# A minibinder for an Actinomycetes helix-turn-helix domain-containing protein

The starting design is a 67-residue minibinder whose two strands pair with strands of its target, a helix-turn-helix domain-containing protein from Actinomycetes.

Target sequence: MKAAPLADVGVILAAAIDPARFPAGVRAGIGAAQSPDRSWRQARTALRFTGPREPVVRYADLGALALLAEIPKDASRDNADVAAIARISGNPEDMETLHTYCATGSLRRAADLLHLHHSSVARRLEQVAKTLGIELTEPTGLLRVRLALTAWRLLDD

Starting design: SELEKEFSKEIAEGIEKDFKENGANDRILIPLNGDTPEEFEEEFKKIVKELKKRYPGTELTHFFQPR

Computed backbone of the complex, before any changes:
């Protein structure tokens, strides 16, 4: 049994659109390949990477990140790092803190963006790192988390 | 064509025609909210109207396919 999609799709064909001017509350995926089939697949893939902080995504801007969309969903679900992200996803404050730290690479900049004292952010990240079993201050650890966040996001519609 | 797996023949032909004529245009996919085809279409019309306001010099061709 499968639930029907709650939303249909609108298709728009236009010369290059600056995503920064897109209306609030609208999500969009954008493809531009040289064949109709591939361009459409690109738009669908880009749509999977959309979220509250990036509501409009161009496939062309994904670069190597687009390769993550080719991972079978079962493989992502079975991955320990992805499963760990899923466990913390029930805490919106921890997720926002983790996202912001991953985006900036800096405790200080994350604290500024979150409007929190740096010690509060550090404490949250320490708790998150323990839950993940991953050292967030190491370059390899941060990379694992960034990949797992993206793979987890791609499991969601 | 794989487009016909997702779209009606008429919409797939429209997409292919645009590609042949305009090649470089962006293909933009917008998920829609609603409970009926009429609600989906009305939401899409509002979005297209707002996009035309925000991109007044840009020609927008649009298609809608309810499921």
């Amino acid at each position: 049994m499968k639930a029907a999609p709650l939303a249909d799709v609108g298709v728009i064909l236009a010369a290059a659109i600056d995503p920064a001017r897109f209306p609030a509350g609208v999500r969009a995926g954008i493809g531009a390949a040289q064949s109709p089939d591939r361009s459409w697949r690109q738009a669908r893939t880009a749509l999977r990477f959309t979220g509250p902080r990036e509501p409009v995504v161009r496939y062309a801007d994904l670069g190597a990140l687009a390769l993550l969309a080719e991972i079978p969903k079962d493989a992502s679900r079975d991955n320990a790092d992805v499963a760990a992200i899923a466990r913390i996803s029930g805490n919106p404050e921890d997720m926002e803190t983790l996202h912001t730290y991953c985006a900036t690479g800096s405790l200080r900049r994350a604290a500024d963006l979150l409007h929190l004292h740096h010690s509060s952010v550090a404490r949250r990240l320490e708790q998150v790192a323990k839950t993940l079993g991953i050292e967030l201050t190491e370059p390899t650890g941060l990379l694992r988390v960034r990949l797992a966040l993206t793979a987890w996001r791609l499991l969601d519609d | 064509s794989e487009l016909e797996k997702e779209f009606s023949k008429e919409i797939a032909e429209g997409i292919e025609k645009d590609f042949k004529e305009n090649g470089a245009n962006d293909r933009i996919l917008i998920p829609l909210n609603g409970d009926t085809p009429e609600e989906f279409e009305e939401e899409f019309k509002k979005i297209v109207k707002e996009l035309k306001k925000r991109y007044p010099g840009t020609e927008l061709t649009h298609f809608f396919q309810p499921r």

The binder's first strand, Asp26 to Pro31, forms backbone hydrogen bonds with target Gly10, Ile12 and Ala14 on one side and target Gly29 and Gly31 on the other. Its second strand pairs with target Val11 and Leu13. The first two helices lie near target Pro36 and Trp40, and the third covers target Phe22, Pro23 and Val26.

All structures and outcomes here come from computational prediction, with no experimental measurement. Each trial is compared with the parent sequence, the best design up to that point. Residues belong to the binder unless marked as the target's.

## Leu29Gly

Leu29Gly appears to impair predicted binding severely. In the first strand, Leu29 rests against target Val11, Trp40, Ala43 and Arg44, whereas the variant cannot be placed reliably. Glycine probably leaves this patch unfilled and loosens the strand.

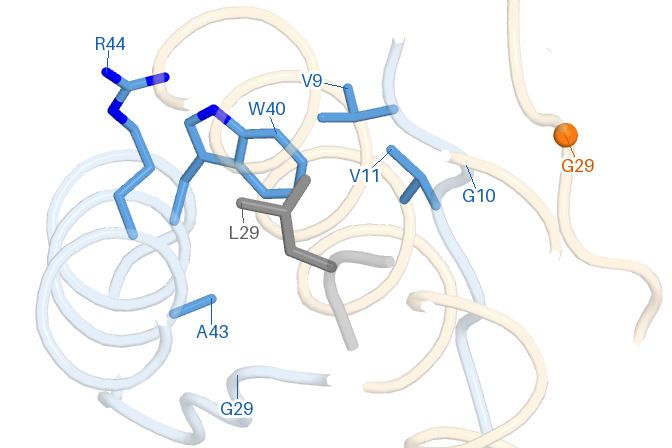
Leu29Gly overlaid on the parent pose near target Val11, Trp40 and Arg44, with the old side chain gray, the new residue orange and target residues blue. These views use one predicted model apiece and draw its polar contacts as dashes; the text follows the consensus of the predictions, so the two can differ.

## Phe40Ile/Glu50Asp/Tyr55Gln

Modelled engagement of the target intensifies with Phe40Ile/Glu50Asp/Tyr55Gln, which becomes the parent sequence. Third-helix positions 40 and 50 still touch target Asp8 and Pro23, respectively. In the following loop, Gln55 gives up tyrosine's packing against target Arg21 and Phe22, and one hydrogen bond moves from the backbone of target Phe22 to that of Arg21. A slimmer polar side chain may suit this target loop, but no mutation can be credited alone.

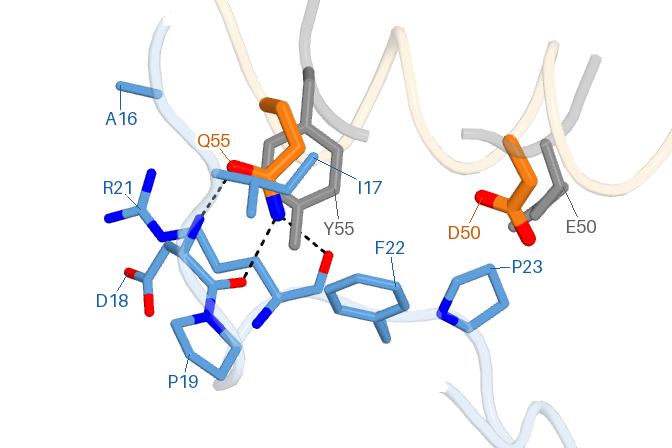
Tyr55Gln and Glu50Asp beside target Asp18, Arg21, Phe22 and Pro23.

## Leu29Glu/Ile47Val

For the binder carrying Leu29Glu/Ile47Val, predicted association is strongly disfavored. Leu29 contacts target Trp40, Ala43 and Arg44, and Ile47 meets target Val26; the variant yields no dependable complex. Burying a carboxylate is plausibly costly even near an arginine, although the shorter valine may contribute.

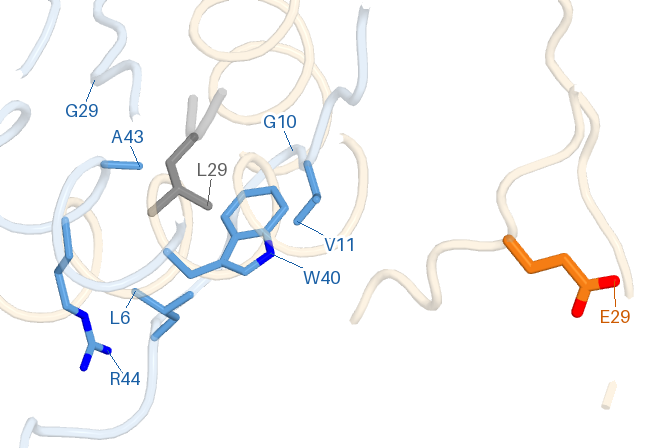
Leu29Glu overlaid on the parent pose near target Trp40, Ala43 and Arg44.

## Pro31Leu

Once Pro31Leu is introduced, the computed interaction weakens. At the end of the first strand, leucine keeps the contacts with target Arg27 and Leu47 and adds a backbone hydrogen bond to the former. These local contacts do not explain the decline; proline's rigidity may help shape the strand.

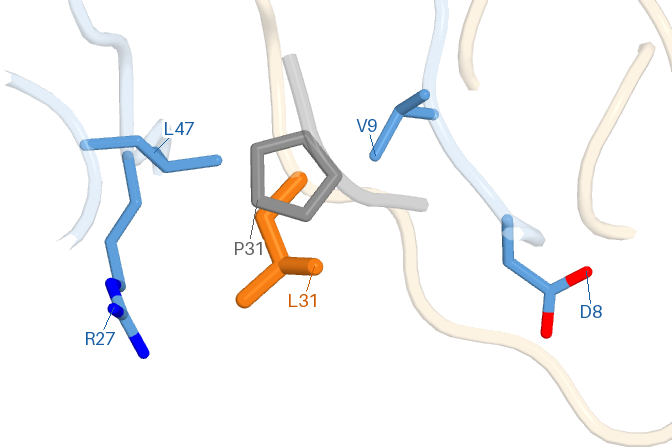
Pro31Leu beside target Arg27 and Leu47.

## Phe19Leu/Ile28Leu/Pro31Lys

Phe19Leu/Ile28Leu/Pro31Lys is unfavorable for predicted binding. In the second helix, Leu19 retains target Pro36 but loses target Gln34 and Ser35. Leu28 keeps isoleucine's partners, while Lys31 gains a backbone bond to target Arg27 and leaves target Leu47. Reduced packing at 19 and 31 is one possible cause.

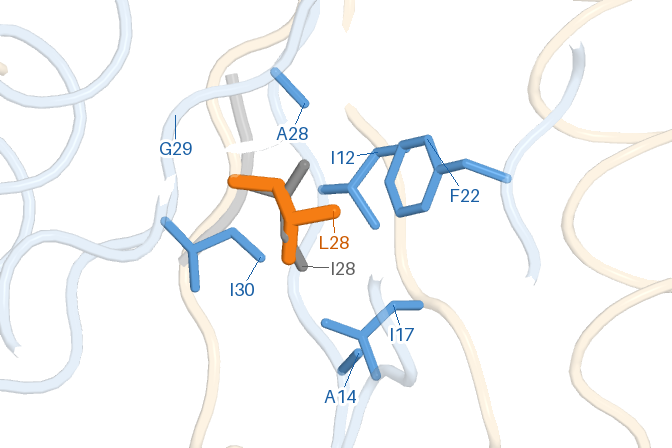
Ile28Leu among target Ile12, Ile17, Phe22 and Ile30.

## Glu2Asp/Asp50Ser

Glu2Asp/Asp50Ser appears to have essentially no effect on predicted binding, so the parent sequence stays. First-helix position 2 trades packing against target Asp37 for a salt bridge with target Arg41. Ser50 still touches target Pro23, suggesting that this contact needs no charge.

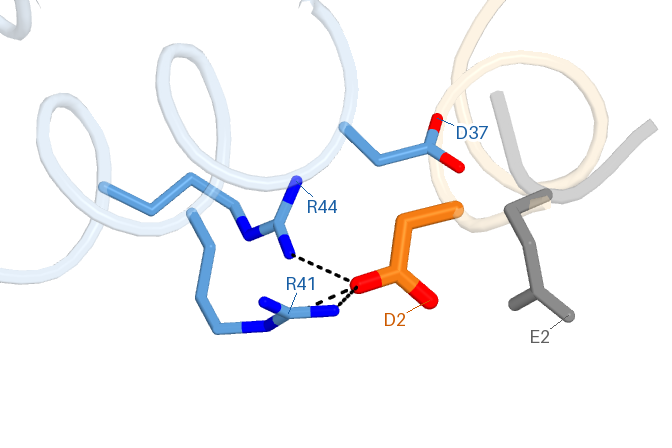
Glu2Asp near target Asp37, Arg41 and Arg44.

## Leu3Ile/Arg54Ser

Modelled engagement by the Leu3Ile/Arg54Ser variant is about unchanged, and the mutations are not kept. Ile3 adds target Asp37 to leucine's contacts with target Pro36 and Trp40. Ser54 loses target Phe22 and Pro23 but hydrogen-bonds to the backbone of target Arg21. The changes may be minor or may offset each other.

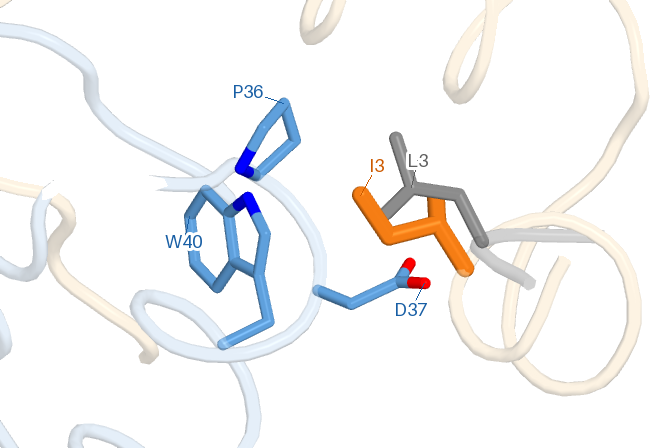
Leu3Ile beside target Pro36, Asp37 and Trp40.

## Phe19Tyr/Ala24Pro

With Phe19Tyr/Ala24Pro, predicted association is favored over that of the parent sequence, and both mutations carry forward. Tyr19 preserves the ring's packing along target Gln34, Ser35 and Pro36 and adds a hydrogen bond to the backbone of target Gln34. Pro24, like alanine, only grazes the target, but may stiffen the loop before the first strand. Either could account for the gain.

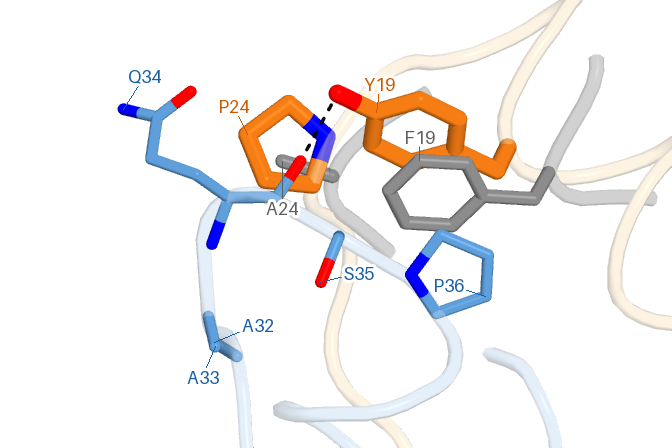
Phe19Tyr and Ala24Pro alongside target Ala32 through Pro36.

## Leu29Tyr/Leu32Val

Once Leu29Tyr/Leu32Val is introduced, the computed interaction weakens sharply. Tyr29 stays against the target helix, exchanging contact with target Leu47 for target Val9. Val32 keeps its backbone bond but loses leucine's packing against target Asp8 and Val9. An oversized ring, a shortened loop side chain, or both may be responsible.

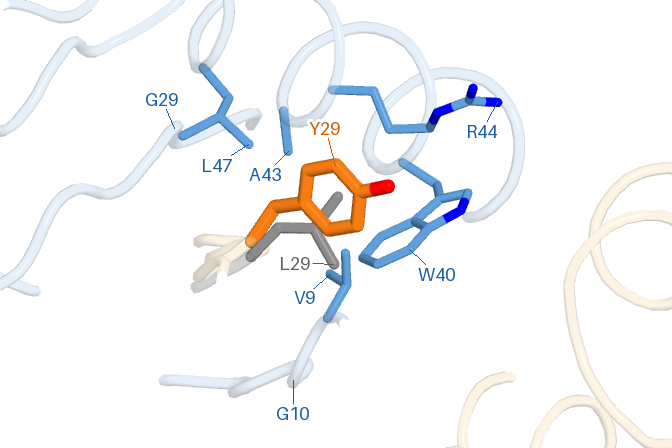
Leu29Tyr among target Val9, Trp40, Arg44 and Leu47.

## Glu2Trp/Ile28Leu/Phe63Met

The predicted effect of Glu2Trp/Ile28Leu/Phe63Met is unfavorable. Position 2 moves from target Asp37 to target Trp40 and Arg41. Leu28 retains its hydrophobic neighbors, and second-strand Met63 still meets target Val11 and Leu13. The contacts offer no clear explanation, though Ile28Leu now features in two poorer variants, hinting that shape matters there.

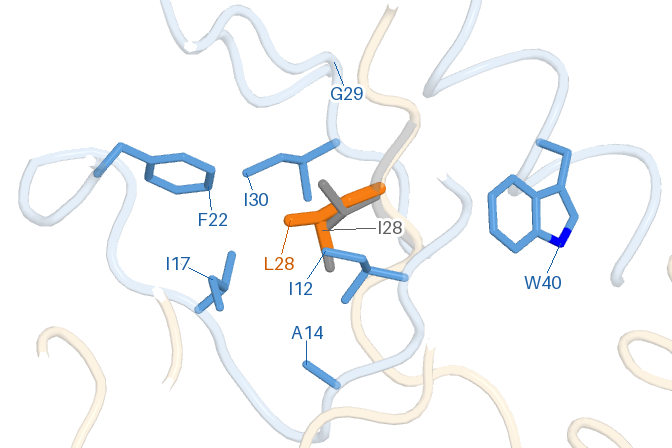
Ile28Leu near target Ile12, Ala14, Ile17 and Ile30.

## Tyr19His/Thr61Val

Tyr19His/Thr61Val appears to impair modelled binding greatly. In the parent sequence, Tyr19 lies along target Gln34 to Pro36 and Thr61 pairs with target Leu13. The variant has no trustworthy placement, so the effects of a smaller ring and of losing threonine's hydroxyl remain unclear.

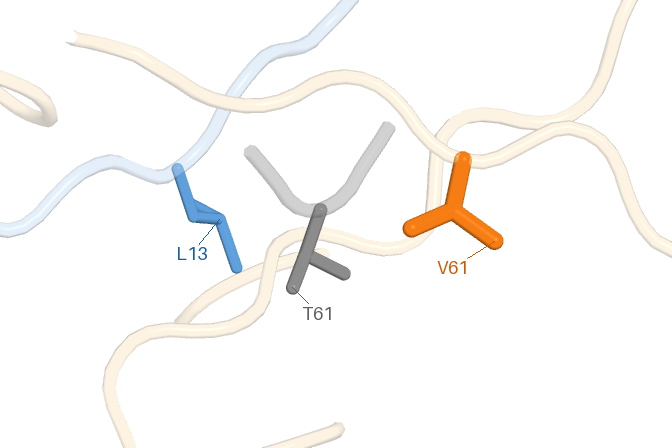
Thr61Val overlaid on the parent pose beside target Leu13.

## Leu3Met/Gln55Gly

Predicted engagement wanes markedly with Leu3Met/Gln55Gly, and no reliable complex emerges. Glycine removes the side chain that reaches the backbone of target Asp18 and Arg21, and may slacken the binder loop. Replacing Leu3 beside target Pro36 could add to the loss.

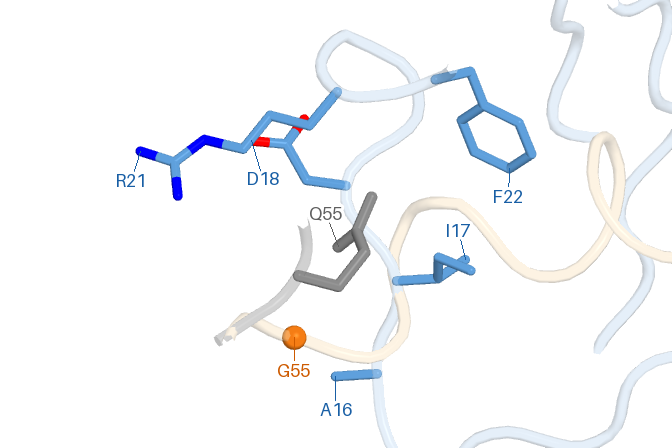
Gln55Gly overlaid on the parent pose near target Ile17, Asp18 and Arg21.

## Leu3Tyr

For the binder carrying Leu3Tyr, computed association is disfavored. The ring extends packing from target Pro36 to target Asp37 and Trp40, but the backbone hydrogen bond to target Asp37 disappears. Position 2 gains such a bond, suggesting that the added bulk reseats the first helix less favorably.

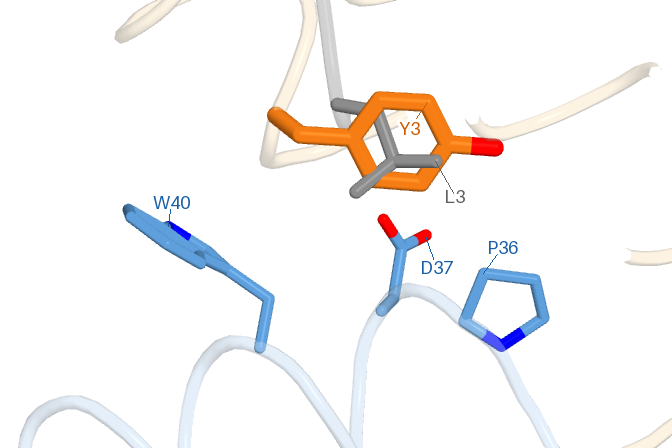
Leu3Tyr beside target Pro36, Asp37 and Trp40.

## Ile30Val/Arg54Met/Gln55Phe

Once Ile30Val/Arg54Met/Gln55Phe is introduced, the predicted interaction weakens greatly. Val30 no longer reaches target Val26, while Met54 remains against target Phe22 and Pro23. Phe55 lacks glutamine's hydrogen bonds to the backbone of target Asp18 and Arg21. Lost packing and lost polar contacts may both matter.

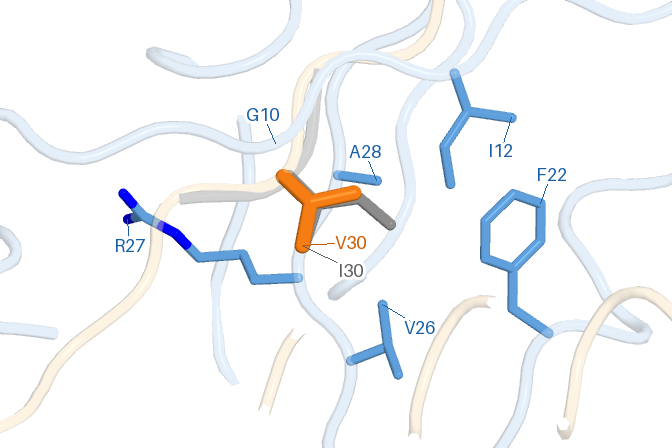
Ile30Val near target Gly10, Ile12, Phe22 and Val26.

## Arg27Phe

Arg27Phe is favorable for predicted binding and joins the parent sequence. This first-strand position keeps its backbone bond to target Gly31 and its contacts with target Leu13 and Ser39, and now also meets target Val11, Trp40 and Ala43. An aromatic ring probably fills this largely nonpolar site without the cost of burying arginine's charge.

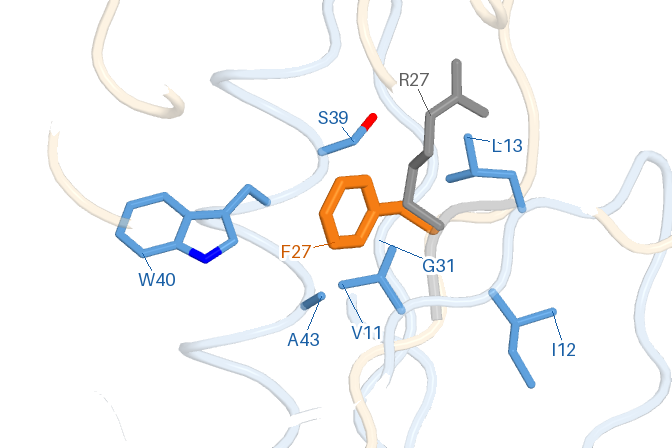
Arg27Phe among target Val11, Leu13, Ser39, Trp40 and Ala43.

## Asn25Ser/Ile28Ser/Phe63Pro

Asn25Ser/Ile28Ser/Phe63Pro appears to impair computed binding severely. Ser25 adds contact with target Leu13, but Ser28 loses all packing against target Ile12, Ile17, Phe22 and Ile30. Pro63, which has no backbone amide hydrogen, loses both the pairing with target Val11 and phenylalanine's packing. The two strand mutations are the likeliest causes.

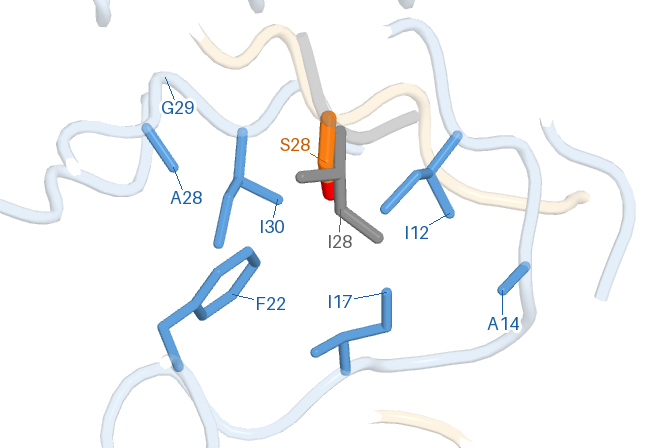
Ile28Ser among target Ile12, Ile17, Phe22 and Ile30.

## Asn25Leu

Modelled engagement by the Asn25Leu variant persists nearly unchanged, and asparagine stays. Leucine touches target Leu13 as well as the existing partner, target Ala14, but extra packing from this loop seems to add little.

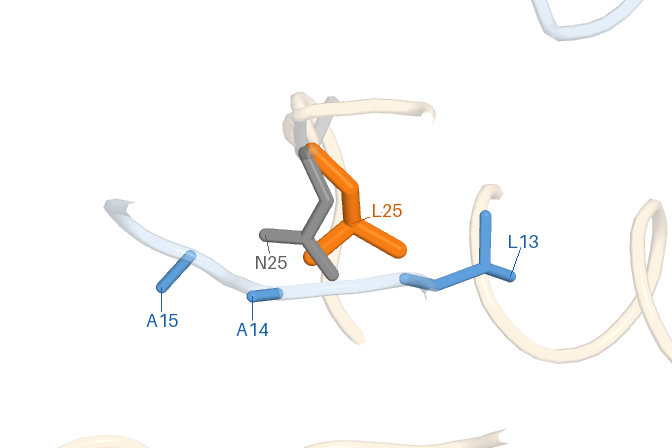
Asn25Leu beside target Leu13, Ala14 and Ala15.

## Leu29Ile

With Leu29Ile, predicted association is on par with that of the parent sequence, which is retained. Isoleucine keeps the backbone bond to target Gly29 and the contacts with target Ala43 and Arg44, trading target Val9 and Leu47 for target Trp40. An aliphatic side chain of the same size apparently serves equally well.

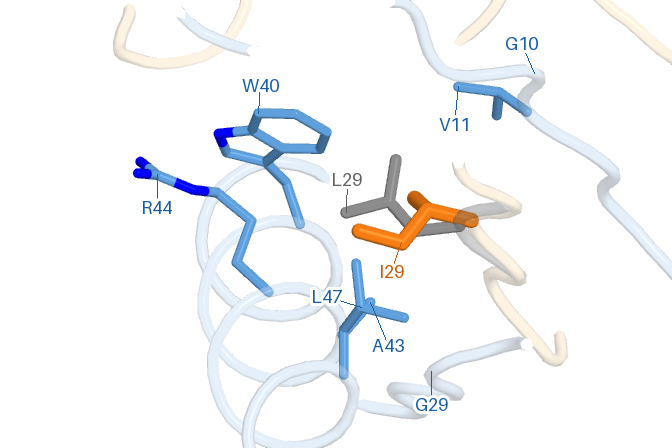
Leu29Ile near target Trp40, Ala43, Arg44 and Leu47.

## The final design and the target's preferences

The best design combines Phe19Tyr/Ala24Pro/Arg27Phe/Phe40Ile/Glu50Asp/Tyr55Gln. It is predicted to bind far better than the starting design, with a confidently modelled interface in which Tyr19 now hydrogen-bonds to target Ser39.

Final sequence: SELEKEFSKEIAEGIEKDYKENGPNDFILIPLNGDTPEEIEEEFKKIVKDLKKRQPGTELTHFFQPR

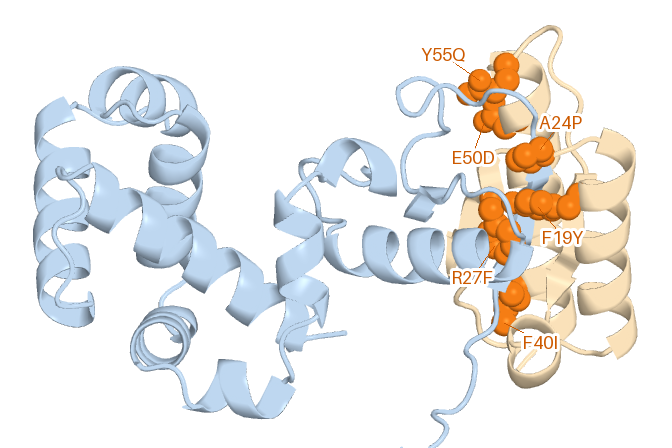
The whole final complex, with the target pale blue, the binder pale orange and side chains that differ from the start as orange spheres.

The predictions favor intact strand pairing, with hydrophobic side chains on both faces of the first strand. The clearest preferences are phenylalanine over arginine at 27 and leucine or isoleucine at 29, both facing the target helix that carries Trp40. Proline is preferred to leucine at 31, and leucine to tyrosine at 3.

Combined mutations give less certain support for Ile28, Ile30, Leu32 and Phe63 as packing residues, and for Tyr19 and Gln55 as hydrogen-bonding partners on the flanks. Positions 25, 50 and 54 appear more tolerant. The predictions argue against glycine at 29 and, more tentatively, against charge or a large ring there, a small polar residue at 28, and proline within the second strand.